# Mutating a minibinder against a STAS protein

The target is the sulfate transporter/antisigma-factor antagonist STAS from Bacillota.

Target sequence: MLNIKTERQKGKISFSLSGQFDMGTADILEDAVENEDLTGVQSIAFVLSKLEFIDSTGIGELIKYYRKFAGQGITMELINENPEIEEVLELIGVREIMAEN

Starting binder sequence: MERVVDPLLMLFHAFAHAFDPEQAETEEIQLERRLERIFERFRVTEEQVDEIFEELEREIGEHGDEYVDFFLRTFRRAFRRYRRRARRR

Predicted complex (target, then binder):
């Protein structure tokens, strides 16, 4: 199960993910993002520190949102303190993909 | 063997979302670098690579899809580069 806590500040939205981020739960993040009005938003953060699991669908969703937000001029951040999740991000090079543009 | 296929599939899906045929050269270079890192981390050998390729091809399905063909061609090129680099050591 995926749980999302959404926090808004001036010009910034933060989505904190906990639980399982995979093919069975990706639509939960999609719904949470769609529920937010992005007018005037300059940055979006996805906080992954409480994720227990991510699969290829979850990784693909992060890249999709990176591309979407970059096209809208919105900076995207991945914030993570879970070393197991960070190992997956590093193995695939997700942060490198986001930085190399 | 099967362990290396999982990160390869993750990479396949990540680049599918990002694939832009107008920037295919840039996409290819980025994908090659990620593939070489995976080959290095899992210490993929010449003996193993054909089996890995066949399993990957089985998982991602169809020949004829432009992105699938792009990915598989880039996979083979990346391994040649990885193998050449390993020999220089």
């Amino acid at each position: 199960m995926l749980n999302i806590k959404t926090e808004r500040q001036k010009g910034k939205i933060s989505f904190s993910l906990s639980g399982q981020f995979d093919m069975g739960t990706a639509d939960i993040l999609e719904d949470a993002v769609e529920n937010e009005d992005l007018t005037g938003v300059q940055s979006i953060a996805f906080v992954l520190s409480k994720l227990e699991f991510i699969d290829s669908t979850g990784i693909g969703e992060l890249i999709k949102y990176y591309r979407k937000f970059a096209g809208q001029g919105i900076t995207m951040e991945l914030i993570n303190e879970n070393p197991e999740i960070e190992e997956v991000l590093e193995l695939i090079g997700v942060r490198e993909i986001m930085a190399e543009n | 063997m099967e362990r290396v296929v999982d990160p390869l599939l993750m990479l396949f899906h990540a680049f599918a979302h990002a694939f832009d045929p107008e920037q295919a050269e840039t996409e290819e270079i980025q994908l090659e670098r990620r593939l070489e890192r995976i080959f290095e981390r899992f210490r993929v050998t010449e003996e193993q690579v054909d089996e890995i390729f066949e399993e990957l091809e089985r998982e991602i399905g169809e020949h004829g899809d432009e992105y699938v063909d792009f990915f598989l061609r880039t996979f083979r090129r990346a391994f040649r580069r990885y193998r050449r680099r390993a020999r220089r050591r």

All structures and effects on binding reported here were computed, not measured in an experiment.

## Trial 1

There was reason to expect that L to F at position 11 of the binder made binding weaker. In the parent, here the starting design, L11 on helix 1 rested against target I92. The mutant could not be placed reliably, so its contacts were unknown, though the ring may have been too bulky. The parent was kept.

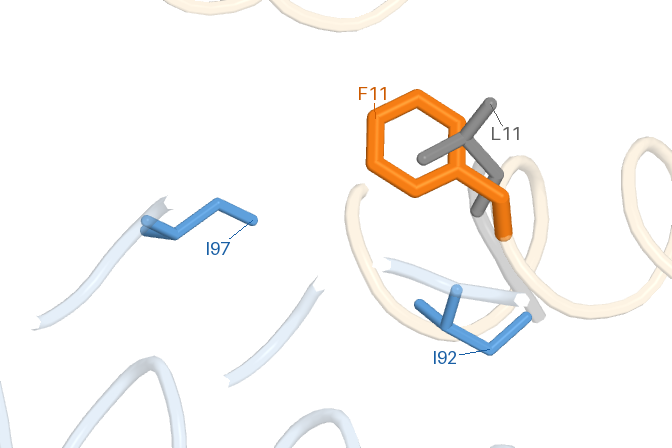
L to F at position 11 near target I92 and I97, with the old side chain gray, the new one orange and target residues blue. Dashes in these pictures mark polar contacts in a single prediction; the description keeps to bonds found in a majority of the models.

## Trial 2

With E to S at position 27 and R to H at position 41, we saw tighter predicted binding. Both helix 2 positions gave up salt bridges, 27 with target R67 and 41 with target E87, while H41 preserved the packing against target L91.

Binder M10 gained contact with target I59, and binder H17 gained packing against target I63 and a backbone hydrogen bond to target R67, although binder F15 eased off target I97. The gains may have outweighed the losses, but neither mutation could be credited alone. This design became the parent.

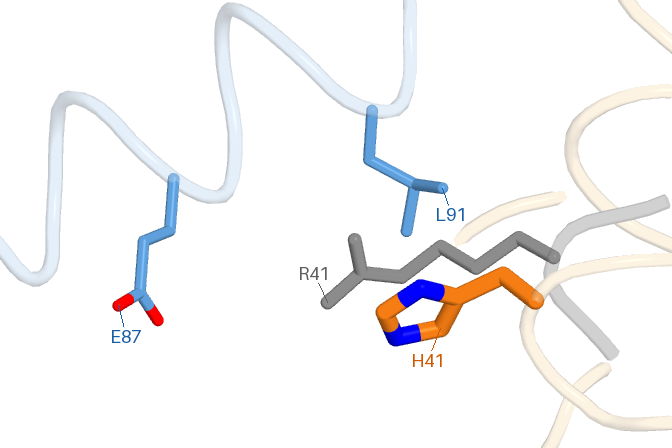
R to H at position 41, with target E87 and L91.

## Trial 3

For M to D at position 10, the model expected binding to fall sharply. Binder M10 had nestled among target D55, S56, I59, V88 and I92, and no dependable arrangement emerged for the mutant. A short, charged side chain probably suited this largely nonpolar patch poorly, especially beside the acidic D55. M10 stayed.

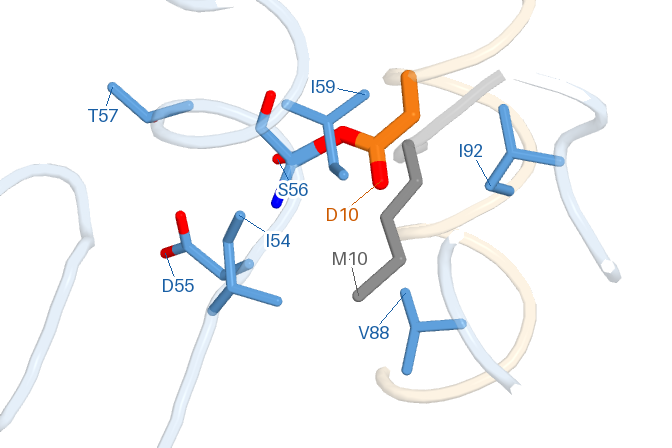
M to D at position 10, with target residues including D55, I59, V88 and I92.

## Trial 4

H to E at position 17, together with Q to Y at position 30, gave reason to expect weaker binding. Binder E17 still lay against target I63 and K64, but lacked the histidine's hydrogen bond to the target G60 backbone and its packing against target R67. Binder Y30 added hydrogen bonds to the backbones of target G93 and I97. Either mutation could have been responsible, and both were dropped.

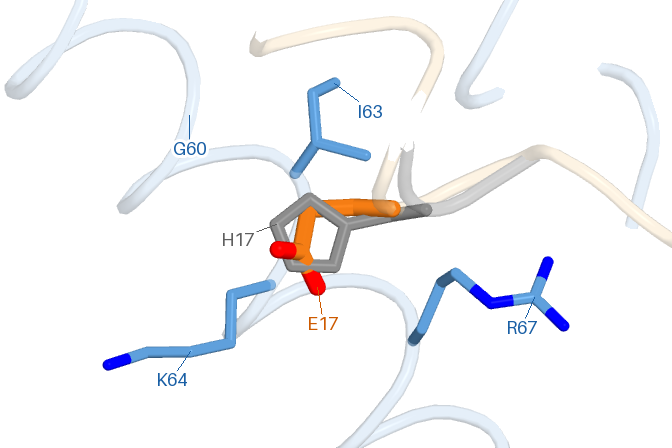
H to E at position 17, with target G60, I63, K64 and R67.

## Trial 5

Once A to V at position 18 was introduced, predicted binding was far tighter. Binder A18 had only grazed target I97, whereas V18 fitted against target R67, I97 and N101. Its two extra methyl groups plausibly filled an empty space without adding charge. Among other shifts, binder Q30 gained a hydrogen bond to target N101, and binder H17 let go of target R67. The mutant became the parent.

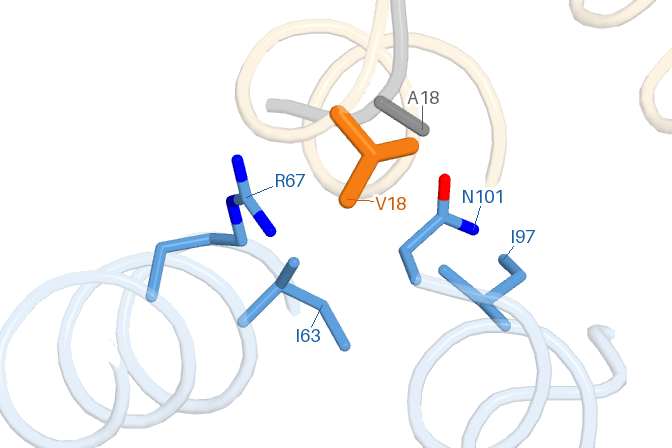
A to V at position 18, with target I63, R67, I97 and N101.

## Trial 6

For F to Y at position 15, the model expected binding to hold. Binder Y15 leaned on target I97, which F15 had only brushed, but binder Q30 lost its hydrogen bond to target N101. Such small gains and losses may have cancelled. The parent was retained.

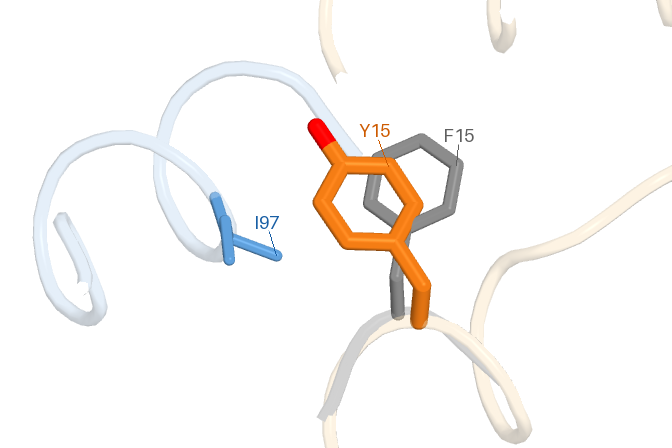
F to Y at position 15, with target I97.

## Trial 7

There was reason to expect that R to K at position 34 made binding neither stronger nor weaker. Like the arginine, binder K34 formed salt bridges with target E96 and E100 and touched target I97. Either positive side chain seemed able to serve this acidic pair. R34 remained.

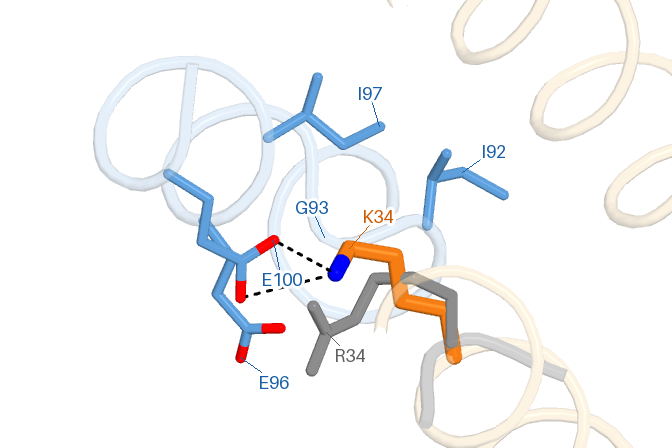
R to K at position 34, with target residues including E96, I97 and E100.

## Trial 8

With P to G at position 7 and H to T at position 41, we saw looser modelled binding. Both original residues had pressed against target L91. Binder T41 still did, but G7 only skimmed target L91 and I92. Glycine has no side chain and tends to destabilize helices, which may have mattered, although the mutations were not separated. Neither was kept.

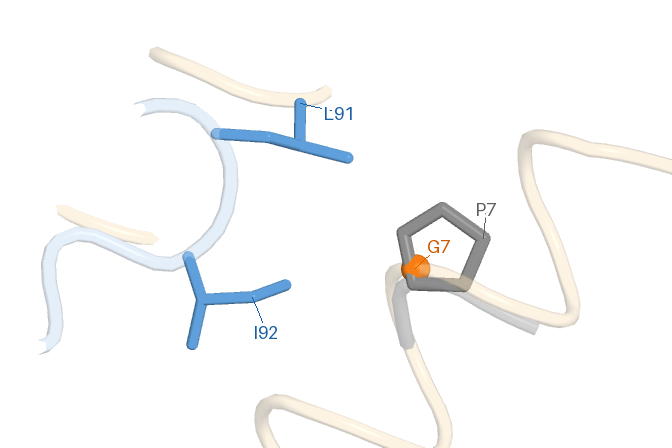
P to G at position 7, with target L91 and I92.

## Trial 9

For V to A at position 4 with P to A at position 7, the model expected binding to rise. The contacts did not explain this: position 4 had no lasting partner before or after, binder A7 hardly reached target L91 and I92, and binder R34 lost its packing against target I97. Alanine favors helices more than valine, proline or glycine does, so the pair may have steadied the start of helix 1. This design became the parent.

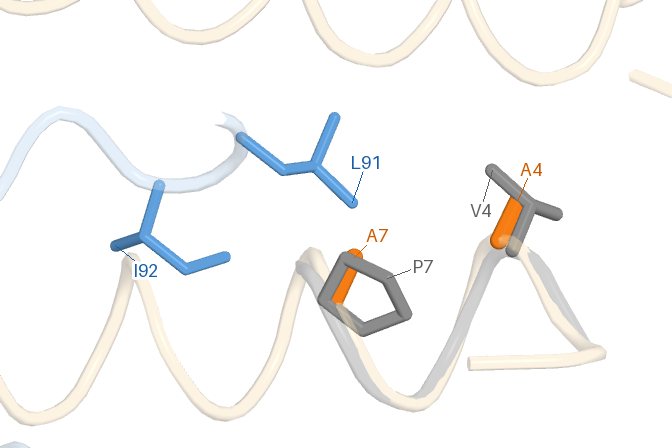
P to A at position 7 and V to A at position 4, with target L91 and I92.

## Trial 10

H to N at position 13 and H to Q at position 17 together gave reason to expect neither stronger nor weaker binding. Binder H13 had simply rested on target S56, while N13 also hydrogen-bonded to its side chain and backbone. Binder Q17 stayed against target I63 and K64, losing the contacts with target G60 but adding a backbone hydrogen bond to target R67. The exchange appeared even, and the parent stood.

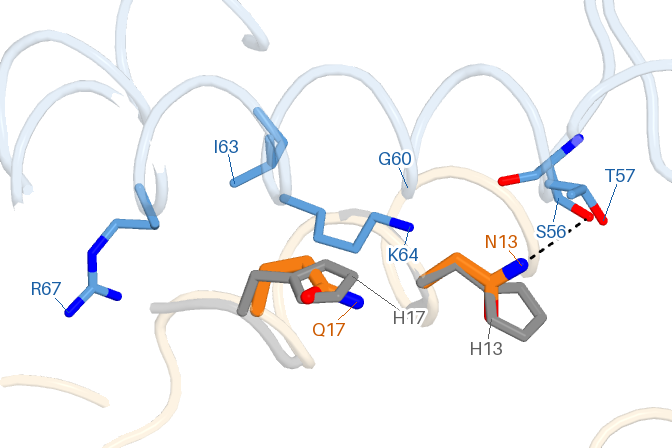
H to Q at position 17 and H to N at position 13, with target residues including S56, G60 and R67.

## Trial 11

After L to Y at position 11 and R to M at position 33, predicted binding was far looser. Binder Y11 met target I92 as L11 had, and position 33 had no stable contact in either form. Several contacts shifted elsewhere, including binder V18 parting from target R67. Taken with trial 1, this suggested that a ring at position 11 disturbed the fit, though M33 could have contributed. Both mutations were discarded.

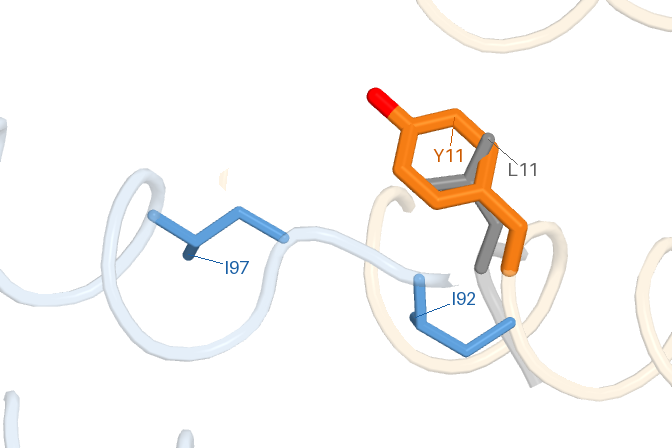
L to Y at position 11, with target I92 and I97.

## Trial 12

For F to E at position 15 with Q to K at position 30, binding was expected to hold. Binder E15 made fuller contact with target I97 than F15 had, while position 30 traded a hydrogen bond to target N101 for packing against target E100. Neither the ring nor that bond appeared essential. The parent was unchanged.

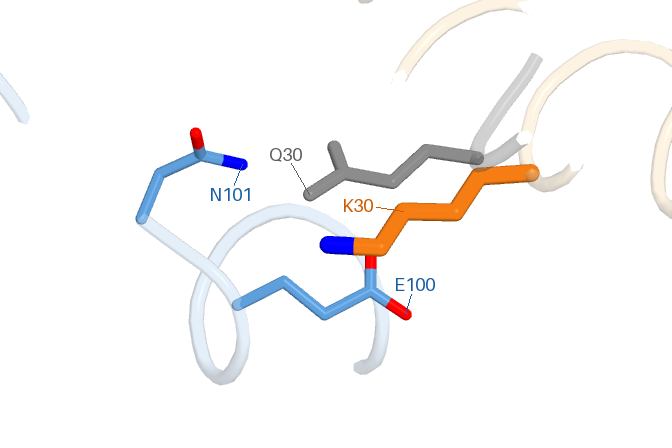
Q to K at position 30, with target E100 and N101.

## Trial 13

There was reason to expect that A to E at position 7 with I to V at position 38 made binding much weaker. Both original residues had lightly touched target L91 and I92, and the mutant's placement was too uncertain to give contacts. A charge beside these nonpolar residues was one plausible cause, and the shorter side chain at 38 another. Neither mutation was carried forward.

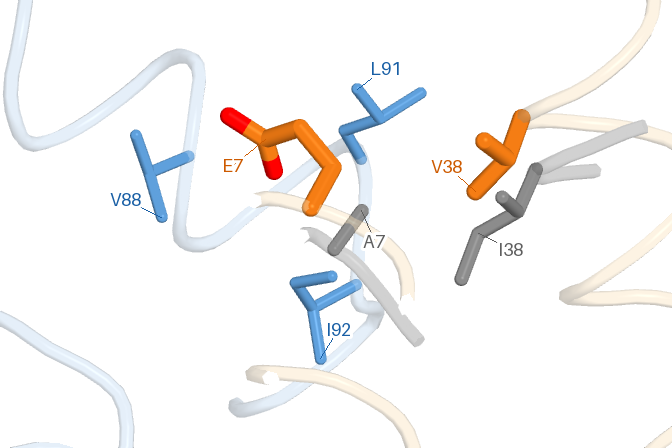
A to E at position 7 and I to V at position 38, with target V88, L91 and I92.

## Trial 14

With H to N at position 13 alone, we saw steady predicted binding. Binder N13 again added hydrogen bonds to target S56 while preserving the packing there. These may merely have replaced bonds that the same groups would make with water. H13 stayed.

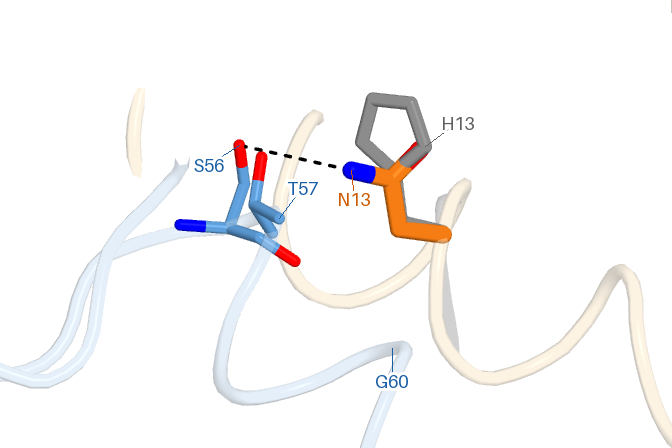
H to N at position 13, with target S56, T57 and G60.

## Trial 15

For V to R at position 18, the model expected binding to fall steeply. Binder R18 kept contact with target I97 and formed a salt bridge with target E100, but it lost the valine's packing against target R67 and N101 and brought its positive charge close to R67. Repulsion and a poorer fit probably outweighed the new bridge. V18 was retained.

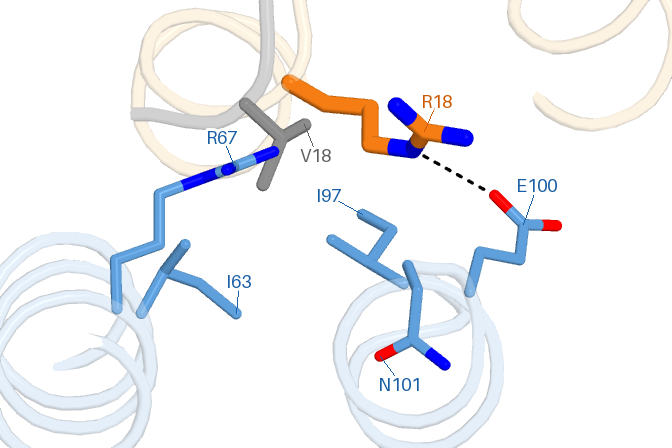
V to R at position 18, with target residues including R67, I97 and E100.

## Trial 16

F to E at position 15, on its own, gave reason to expect about the same binding. Like tyrosine earlier, binder E15 settled against target I97 while binder Q30 lost its bond to target N101. Position 15 thus appeared tolerant of quite different side chains. The parent was kept.

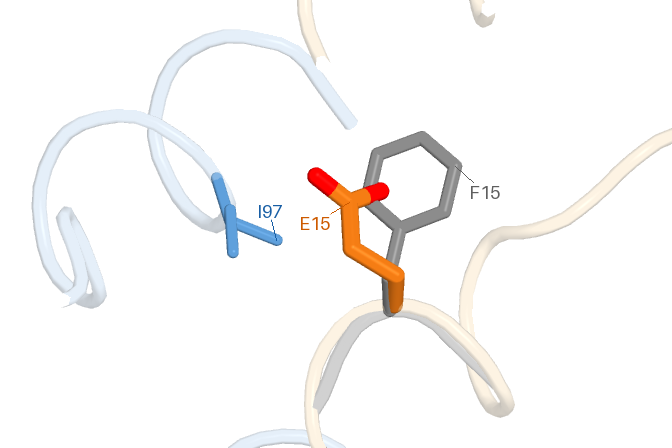
F to E at position 15, with target I97.

## What the target wants from a binder

The best design came from trial 9 and was predicted to bind far more strongly than the start. It carried the new residues A4, A7, V18, S27 and H41.

Final binder sequence: MERAVDALLMLFHAFAHVFDPEQAETSEIQLERRLERIFEHFRVTEEQVDEIFEELEREIGEHGDEYVDFFLRTFRRAFRRYRRRARRR

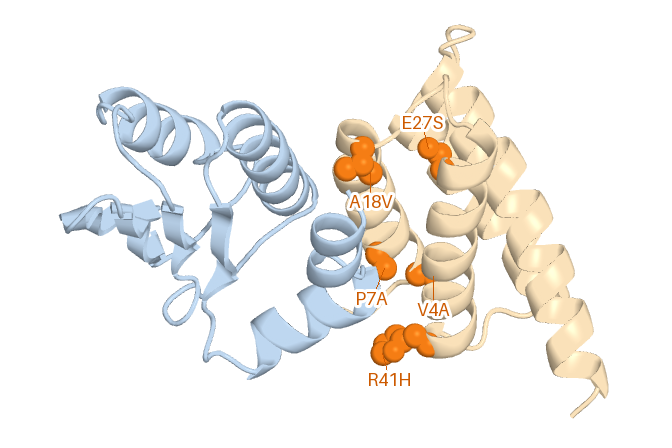
The final complex, with the target pale blue, the binder pale orange and side chains that differ from the start as orange spheres.

The predictions favored well-sized nonpolar side chains on binder helix 1: M10 against target I59, V88 and I92, L11 against target I92, and the compact V18 among target R67, I97 and N101. Binder H17 added a hydrogen bond to the target G60 backbone. Alanines at binder positions 4 and 7 were favored as a pair, as were S27 and H41.

On helix 2, R or K served equally at position 34, facing the target's acidic E96 and E100. In the final model, binder R37 formed a salt bridge with target E96 and joined binder H41 and F42 around target L91. Binder positions 13 and 15 tolerated the substitutions tried without benefit.

The predictions argued against aspartate at binder position 10, aromatic rings at 11 and arginine at 18. Glycine or glutamate at 7 and glutamate at 17 also looked unfavorable, with less certainty because each came with a second mutation.